# Mutating a minibinder against a Flavobacteriales DUF2807 protein

The target was a DUF2807 domain-containing protein from Flavobacteriales, or possibly one domain of it.

Target sequence: MKNLFITAFTLLTAQISFAQIEKNVGDYNSLKVYDRIAVELVSSNTNKVEVSGELENEVEVVNKNGDLKIRMNAVNLLQGSKVKVKVYYKNLYDIQASQGSMIFSDDKFKSSILKLSSNEGSSIKLDVNTKKIDAKINSGAELILNGNADALTVNANSGGKFYGKTLDTENATLTTNAGGIIEAKVSESVDAKTRAGGTIDIYGNPRVKNDKKIAGGSINYKS

Starting binder: MKKIEKSLEFLGVKLDLIIEGDRINIDITINPDDKLKADFDINDFDDASDKLMEELKEKLLKKFNPKETLAILELFFAQIFLKYQEYQSMS

Folding the sequences together gives this model.
């Protein structure tokens, strides 16, 4: 009788309990993420790291002198997309994404000074309330910022992209090298420079405008 | 000791770049009698390279049209910048 295969949708509800690995690695103020790993930042009164997903046991989390690094072990370098990581932070001042990694947060990120770097096709997306931001975007990576800052410095290089159209800033220094893209909203003063191509789009009709194109590029003031 | 060398030629203009120690050395030859040289501390890259490109632009416009001048400037600065980034990433 050939009817058994029609009724054999076996609901093996394998109770695949997605156990999270919790790592208490001490205090940190700097975060570096590698290997296509996606990291969610969660504001907290405790510093800890939670890892989940198919390869959760293959994630290396190392804190050296307050510098927290998250990467895949050598066997799994290209498979970081198979894990999810939550970083619970008290204070972070330096955040770097490299090697196709992704860093994001649902929280409003509050800091006096914030250094952000996105490299090698990585992405960082944050809502911020800060005084000073120093941002570097390299090698086709992107950085997306919303919220506000008093002072903004951006270097977008080698196809790096900065999307800050909804980041309210007062004073900005914006530089592209070798084909970068910058979108920024500036209300008081902007200093903008393109070197070897690239595009800088400036919103907010700043009162003081200094701009220069060295070896090409476009600098546009938008309404 | 790390060292980067790069040479290229475009539209008859030559670029010779050396980065070693804390120094960047750039030689640009527009023709046998028209050369532009720069030697600067790597920590001064932004200001020194901007000055070099402004000087190069002025010299190139005496021989090339604006489109050609722009093409040479874009190519040469992009190569200088990419080698500078490469050097800074070496450990």
């Amino acid at each position: 009788m050939k009817n058994l295969f029609i009724t054999a949708f076996t609901l093996l509800t394998a109770q695949i309990s997605f156990a999270q690995i919790e790592k208490n690695v001490g205090d940190y103020n700097s975060l570096k993420v590698y290997d296509r790993i996606a990291v969610e930042l969660v504001s907290s009164n405790t510093n800890k790291v939670e890892v989940s997903g198919e390869l959760e046991n293959e994630v290396e989390v190392v804190n050296k002198n307050g510098d927290l690094k998250i990467r895949m072990n050598a066997v799994n370098l290209l498979q970081g997309s198979k894990v999810k990581v939550k970083v619970y932070y008290k204070n972070l001042y330096d955040i770097q994404a490299s090697q196709g990694s992704m860093i994001f947060s649902d929280d409003k990120f509050k800091s006096s000074i914030l250094k952000l770097s996105s490299n090698e096709g990585s992405s960082i997306k944050l809502d911020v309330n800060t005084k000073k931001i120093d941002a570097k975007i390299n090698s086709g990576a992107e950085l997306i910022l919303n919220g506000n800052a008093d002072a903004l410095t951006v270097n977008a290089n080698s196809g790096g992209k900065f999307y800050g159209k909804t980041l309210d800033t007062e004073n900005a220094t914006l530089t592209t090298n070798a084909g970068g893209i910058i979108e920024a909203k500036v209300s008081e003063s902007v200093d903008a420079k393109t070197r070897a191509g690239g595009t800088i789009d400036i919103y907010g009709n700043p009162r003081v405008k200094n701009d220069k194109k060295i070896a090409g590029g476009s600098i546009n003031y938008k309404s | 000791m790390k060292k980067i060398e790069k040479s290229l030629e475009f539209l008859g203009v030559k670029l010779d770049l050396i980065i070693e120690g804390d120094r960047i050395n750039i030689d640009i030859t527009i023709n046998p009698d028209d050369k532009l040289k720069a030697d600067f501390d790597i920590n001064d890259f932004d200001d020194a390279s901007d000055k070099l490109m402004e000087e190069l632009k002025e010299k190139l416009l005496k021989k090339f049209n604006p489109k050609e001048t722009l093409a040479i400037l874009e190519l040469f600065f992009a190569q200088i910048f990419l080698k500078y980034q490469e050097y800074q990433s070496m450990s």

All structures and binding effects here were model predictions, and experiments might show something different.

## Candidate 1

The first mutations were D46->E + D50->W + L73->V + F77->W. In the starting design, the initial reference, binder D46 formed a salt bridge with target R195, and D50 with K193 and R195. L73 rested on target A215, and F77 on R195 and A196.

The set was predicted to be severely damaging, leaving no reliable binding mode. Losing the charge at 50 was one plausible cause, but the four mutations could not be separated.

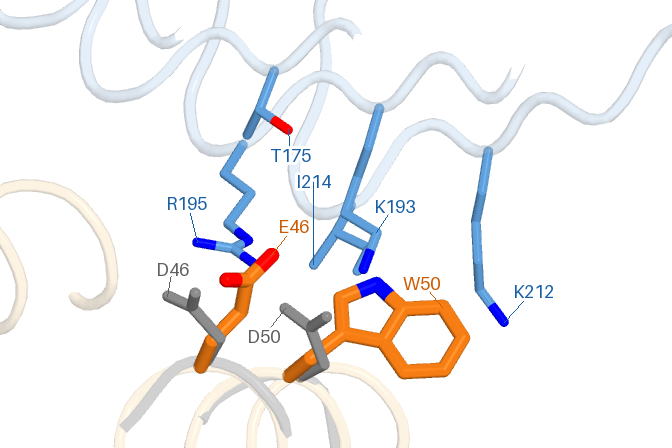
D50->W and D46->E overlaid on the reference pose near target K193, R195 and I214, with old side chains gray, new ones orange and target residues blue. These views use one predicted model apiece and draw its polar contacts as dashes; the text goes by what most predictions agree on, which may be fewer bonds.

## Candidate 2

F81->M replaced an aromatic ring on the binder's second helix that lay against target N157 and N177.

The mutation was predicted to be tolerated, with no real gain, and the reference stayed. Methionine only grazed those asparagines. The binder shifted, losing some contacts while E54 and K57 gained others around target I214 and A215, which may have evened things out.

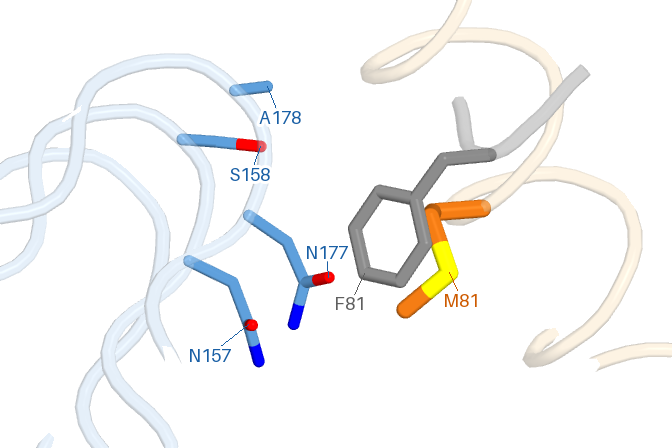
F81->M beside target N157 and N177.

## Candidate 3

D50->E + F81->K lengthened the acid paired with target K193 and R195, and put a positive charge where the ring had covered N157 and N177.

This candidate came out far behind in the prediction and could not be placed with confidence. Lysine might have been unwelcome on an already basic face, though this pair alone could not show that.

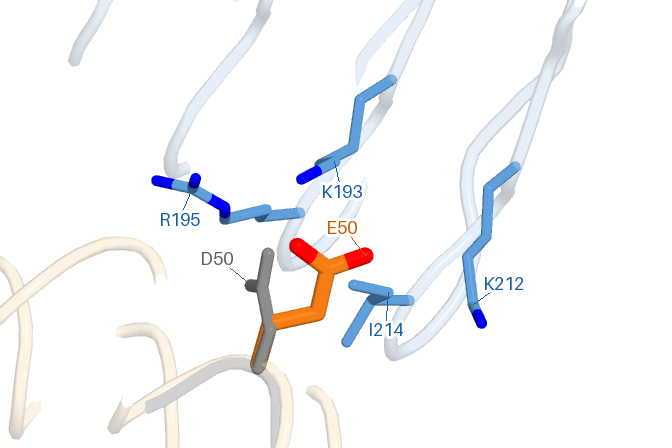
D50->E overlaid on the reference pose near target K193, R195 and I214.

## Candidate 4

M53->I put a branched side chain in the first helix, where methionine leaned on target I214.

It was predicted to destabilize the complex. Isoleucine still reached I214, and binder S49 gained a hydrogen bond to target R195, but D46 and F77 lost their packing against that arginine. The stiffer side chain may have fitted this arrangement less well.

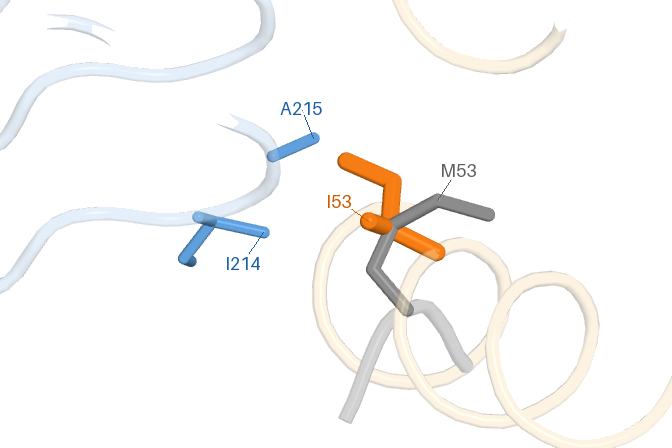
M53->I beside target I214 and A215.

## Candidate 5

F77->H swapped the ring lying over target R195 and A196 for a smaller, more polar one.

The prediction put it behind the reference. Histidine kept both contacts, though binder E74 lost touch with target A215. Phenylalanine probably made a better nonpolar cover for the alanine and the arginine's aliphatic stem.

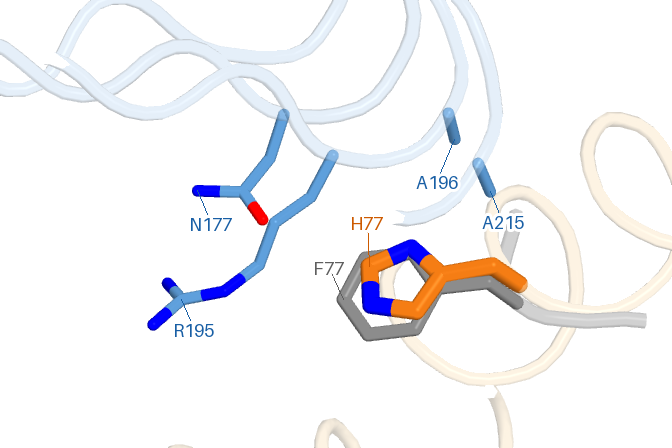
F77->H beside target R195 and A196.

## Candidate 6

E54->R reversed the charge of a first-helix residue that formed a salt bridge with target K212.

The reversal was predicted to be highly damaging, and no convincing complex emerged. An attraction had likely become a repulsion, on a face that also carried target K193 and R195.

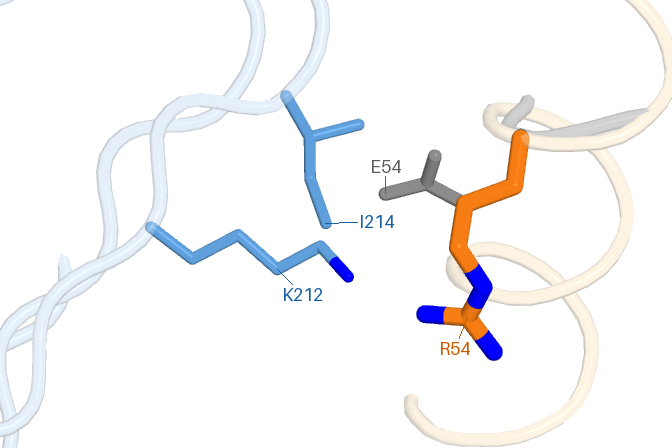
E54->R overlaid on the reference pose near target K212 and I214.

## Candidate 7

F77->R placed a long, charged side chain where phenylalanine contacted target R195 and A196.

It was predicted to destabilize the complex greatly, with the binder's position left uncertain. As with histidine, nonpolar surface was probably missed, and a positive charge beside target R195 would have added to the cost.

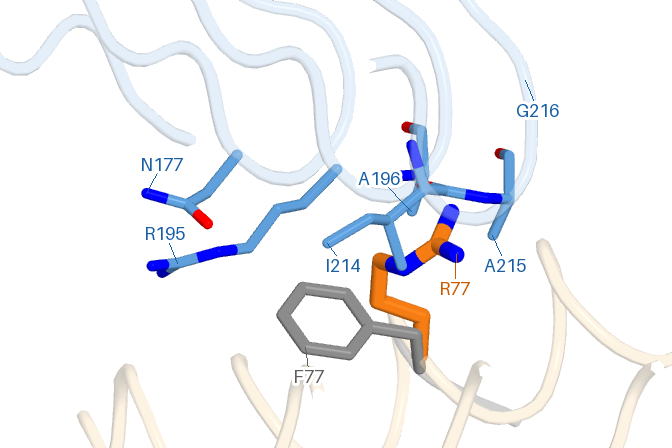
F77->R overlaid on the reference pose near target R195 and A196.

## Candidate 8

D46->Q + A78->W neutralized a salt-bridge partner of target R195 and enlarged a second-helix alanine that only brushed target A196.

The pair fell far behind in the prediction and gave no dependable pose. The lost charge, crowding of the target's loops by tryptophan, or both could have been responsible.

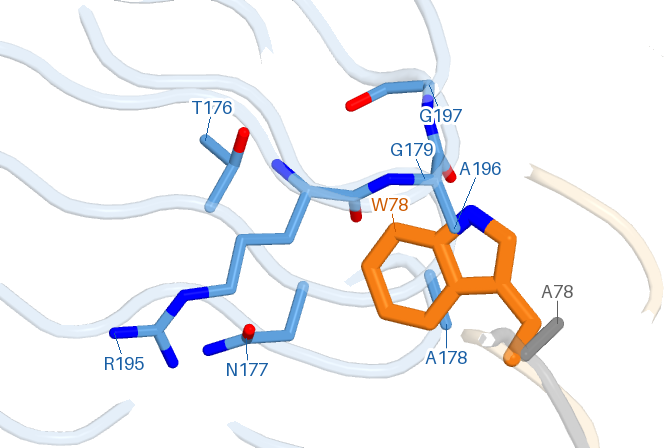
A78->W overlaid on the reference pose near target N177, A178 and A196.

## Candidate 9

Next came D46->N + L70->M + L73->Y + F81->V. Binder D46 paired with target R195, both leucines touched A215, and F81 covered N157 and N177.

Severe damage was predicted, with no credible docking arrangement. The set removed a charge, added bulk at 73 and reduced it at 81, so no single mutation could be blamed.

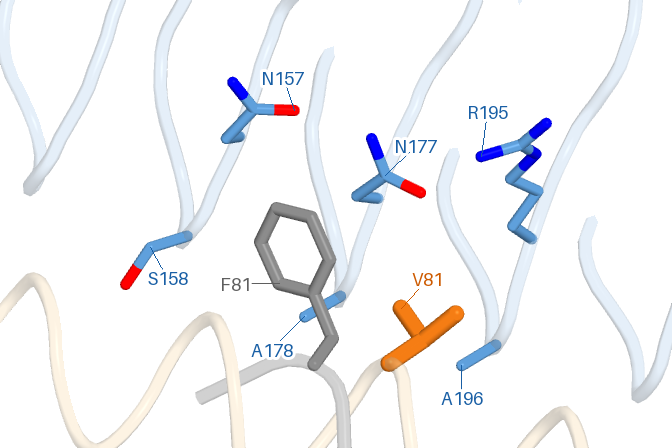
F81->V near target N157 and N177.

## Candidate 10

F81->S cut the ring over target N157 and N177 down to a small polar group.

Serine came out behind in the prediction. It touched only N177, and the binder shifted, with F77 losing target A196. Since methionine had been tolerated, this position seemed to need some bulk, though not necessarily a ring.

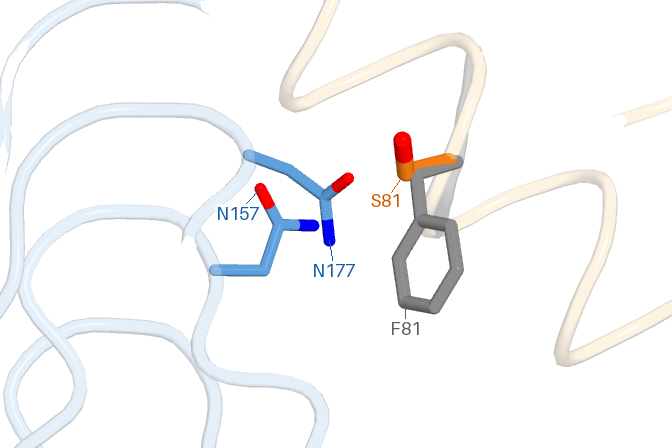
F81->S beside target N157 and N177, with the old binder overlaid on the new pose.

## Candidate 11

D50->E, now alone, extended the acid that bridged target K193 and R195 and touched I214.

It was predicted to be tolerated without improving on the reference. Glutamate kept both salt bridges in a shifted pose, suggesting that charge mattered more than length. That pointed to F81->K, alone or in combination, as the trouble in candidate 3.

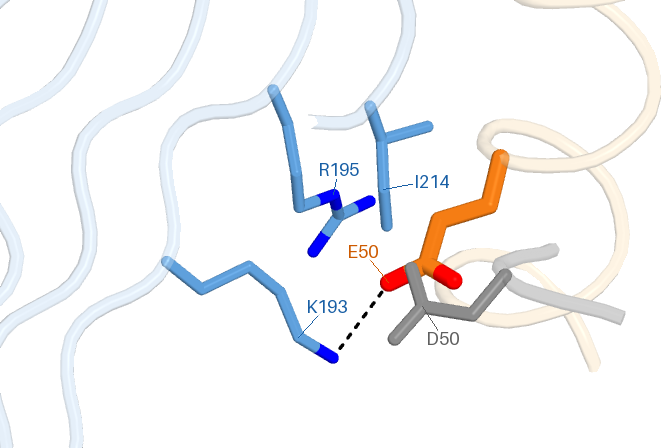
D50->E beside target K193, R195 and I214.

## Candidate 12

This candidate combined L8->V + L70->M + E74->Q + F81->Y. Binder L8, in a strand, made no lasting target contact. L70 and E74 both sat against target A215, and F81 against N157 and N177.

The combination was predicted to be advantageous and became the reference. The binder shifted, bringing M70 onto target A196, while Q74 touched A178 and A196 and hydrogen-bonded to the A196 backbone. Y81 lay on N177, V8 stayed off the interface, and E54 lost its salt bridge to target K212. Glutamine's amide can donate a hydrogen bond to an exposed loop backbone, a plausible benefit, but no mutation was isolated.

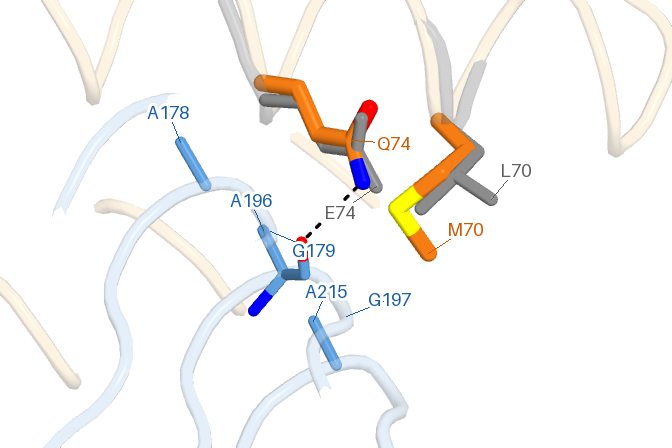
E74->Q and L70->M near target A178, A196 and A215, with the old binder overlaid on the new pose.

## Candidate 13

L73->F + A78->K enlarged two second-helix residues. In the new reference, L73 lightly touched target A196 and A215, and A78 skimmed S158 and A178.

The pair was predicted to be very damaging, and the model found no trustworthy pose. Light contact need not mean spare room, and either side chain might have pushed the helix off the target's loops.

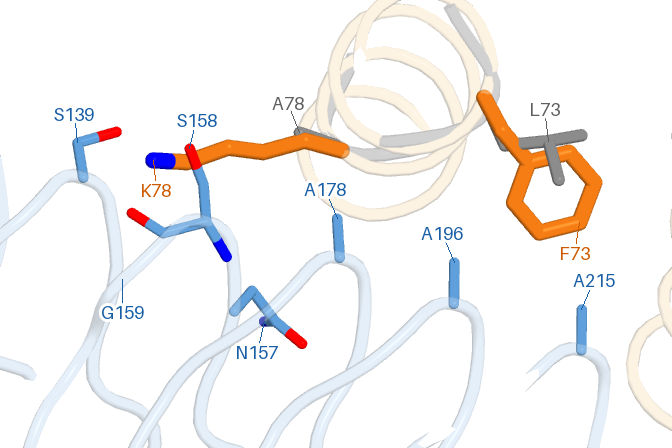
L73->F and A78->K overlaid on the reference pose near target S158, A178, A196 and A215.

## Candidate 14

M53->I + A78->G changed a methionine that now made only marginal contact with target I214 and A215, and removed the methyl group near S158 and A178.

Together they came out ahead in the prediction and were carried forward. I53 nestled against target R195 and I214, and the G78 backbone hydrogen-bonded to N157, perhaps because glycine allowed a closer approach. M53->I had been unfavorable in candidate 4, so either glycine outweighed it or the altered surroundings suited isoleucine better.

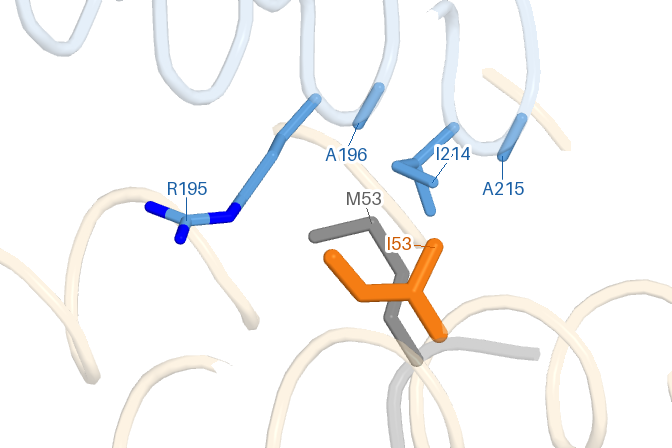
M53->I beside target R195 and I214.

## Candidate 15

Q74->L removed the amide that hydrogen-bonded to the backbone of target A196, from a side chain that also rested on A178 and A196.

A large destabilization of the complex was predicted. Leucine kept both packing contacts but could not make the hydrogen bond, and the bonds from binder E54 to target A215 and from G78 to N157 also disappeared. The amide apparently helped hold the whole binder in register.

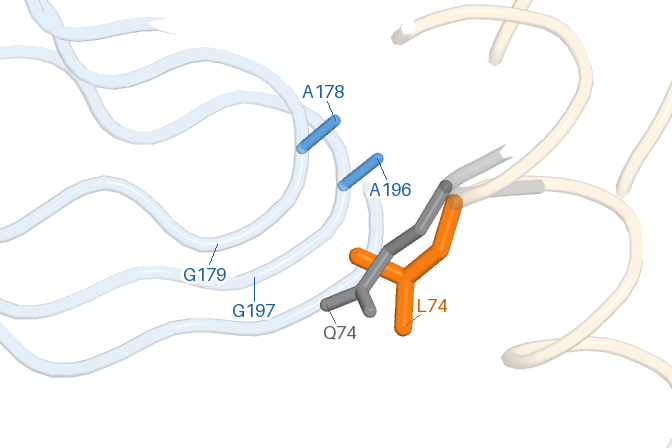
Q74->L beside target A178 and A196.

## Candidate 16

L82->E introduced an acid in the second helix, where leucine lay against target N138.

The mutation was predicted to be damaging. Glutamate left N138 and only grazed target S139. Negative charge suited the basic patch, but here it seemed to give up packing without finding a partner.

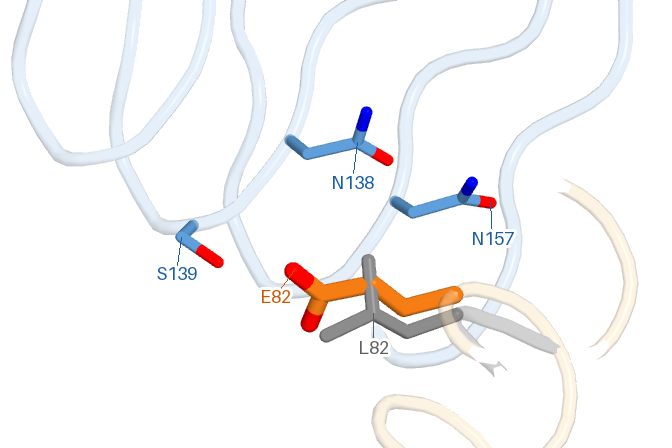
L82->E beside target N138 and S139.

## Candidate 17

F45->Y added a hydroxyl to a first-helix ring that had no persistent contact with the target.

Tyrosine came out ahead in the prediction and joined the reference. It made just a glancing contact with target R195, too little to explain the gain.

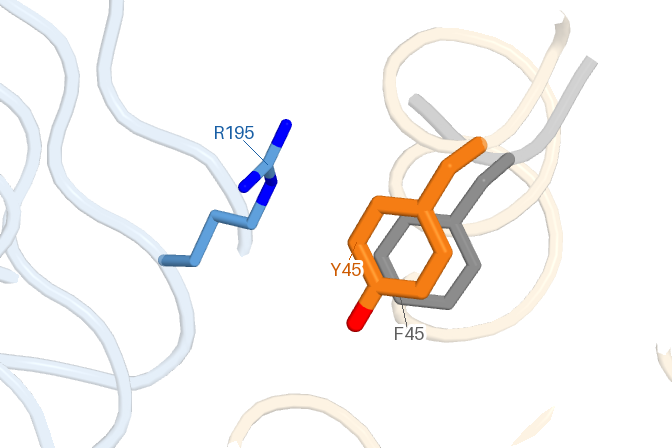
F45->Y near target R195.

## Candidate 18

S49->I put a larger, nonpolar side chain in the first helix, where serine scarcely reached target R195.

It was predicted to stabilize the complex and was kept. Isoleucine settled against R195, probably covering its aliphatic stem while binder D46 and D50 engaged the charged tip.

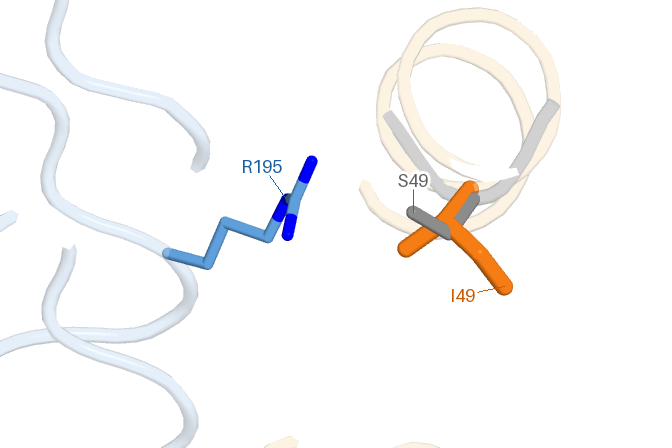
S49->I beside target R195.

## What the target favored

Candidate 18 was the best design overall, far ahead of the start in the prediction and with a confidently modelled interface. It carried L8->V + F45->Y + S49->I + M53->I + L70->M + E74->Q + A78->G + F81->Y.

Final binder: MKKIEKSVEFLGVKLDLIIEGDRINIDITINPDDKLKADFDINDYDDAIDKLIEELKEKLLKKFNPKETMAILQLFFGQIYLKYQEYQSMS

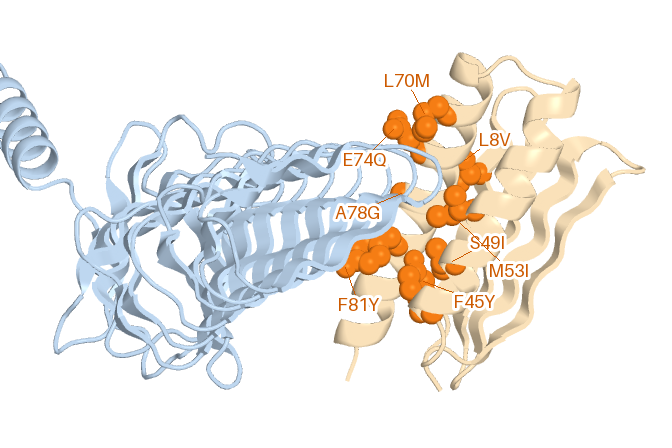
The final complex, with the target pale blue, the binder pale orange and the side chains that differ from the start as orange spheres.

Along the first helix, the predictions favored acids and nonpolar side chains surrounding target R195. Binder D46 and D50 supplied salt bridges, with D50 also reaching K193 and tolerating glutamate when tested. I49 and I53 covered R195, although isoleucine at 53 depended on context. E54 ended up against target I214, hydrogen-bonded to the A215 backbone.

Along the second helix, they favored a hydrogen-bonding glutamine at 74 for the target's A196 loop, with M70 alongside, and phenylalanine over histidine or arginine at 77. The best design had minimal bulk at 78 and a large, uncharged residue at 81, where tyrosine finally lay across target N155, N157 and N177 and hydrogen-bonded to N155. Binder L82 and Q85 held target N138 through packing and a hydrogen bond, respectively.

The predictions argued against positive charge at 54 or 77, leucine at 74, serine at 81 and an acid at 82. Lysine at 81, extra bulk at 73 or 78, and removing the charge at 46 or 50 also looked risky, but were tested only alongside other mutations.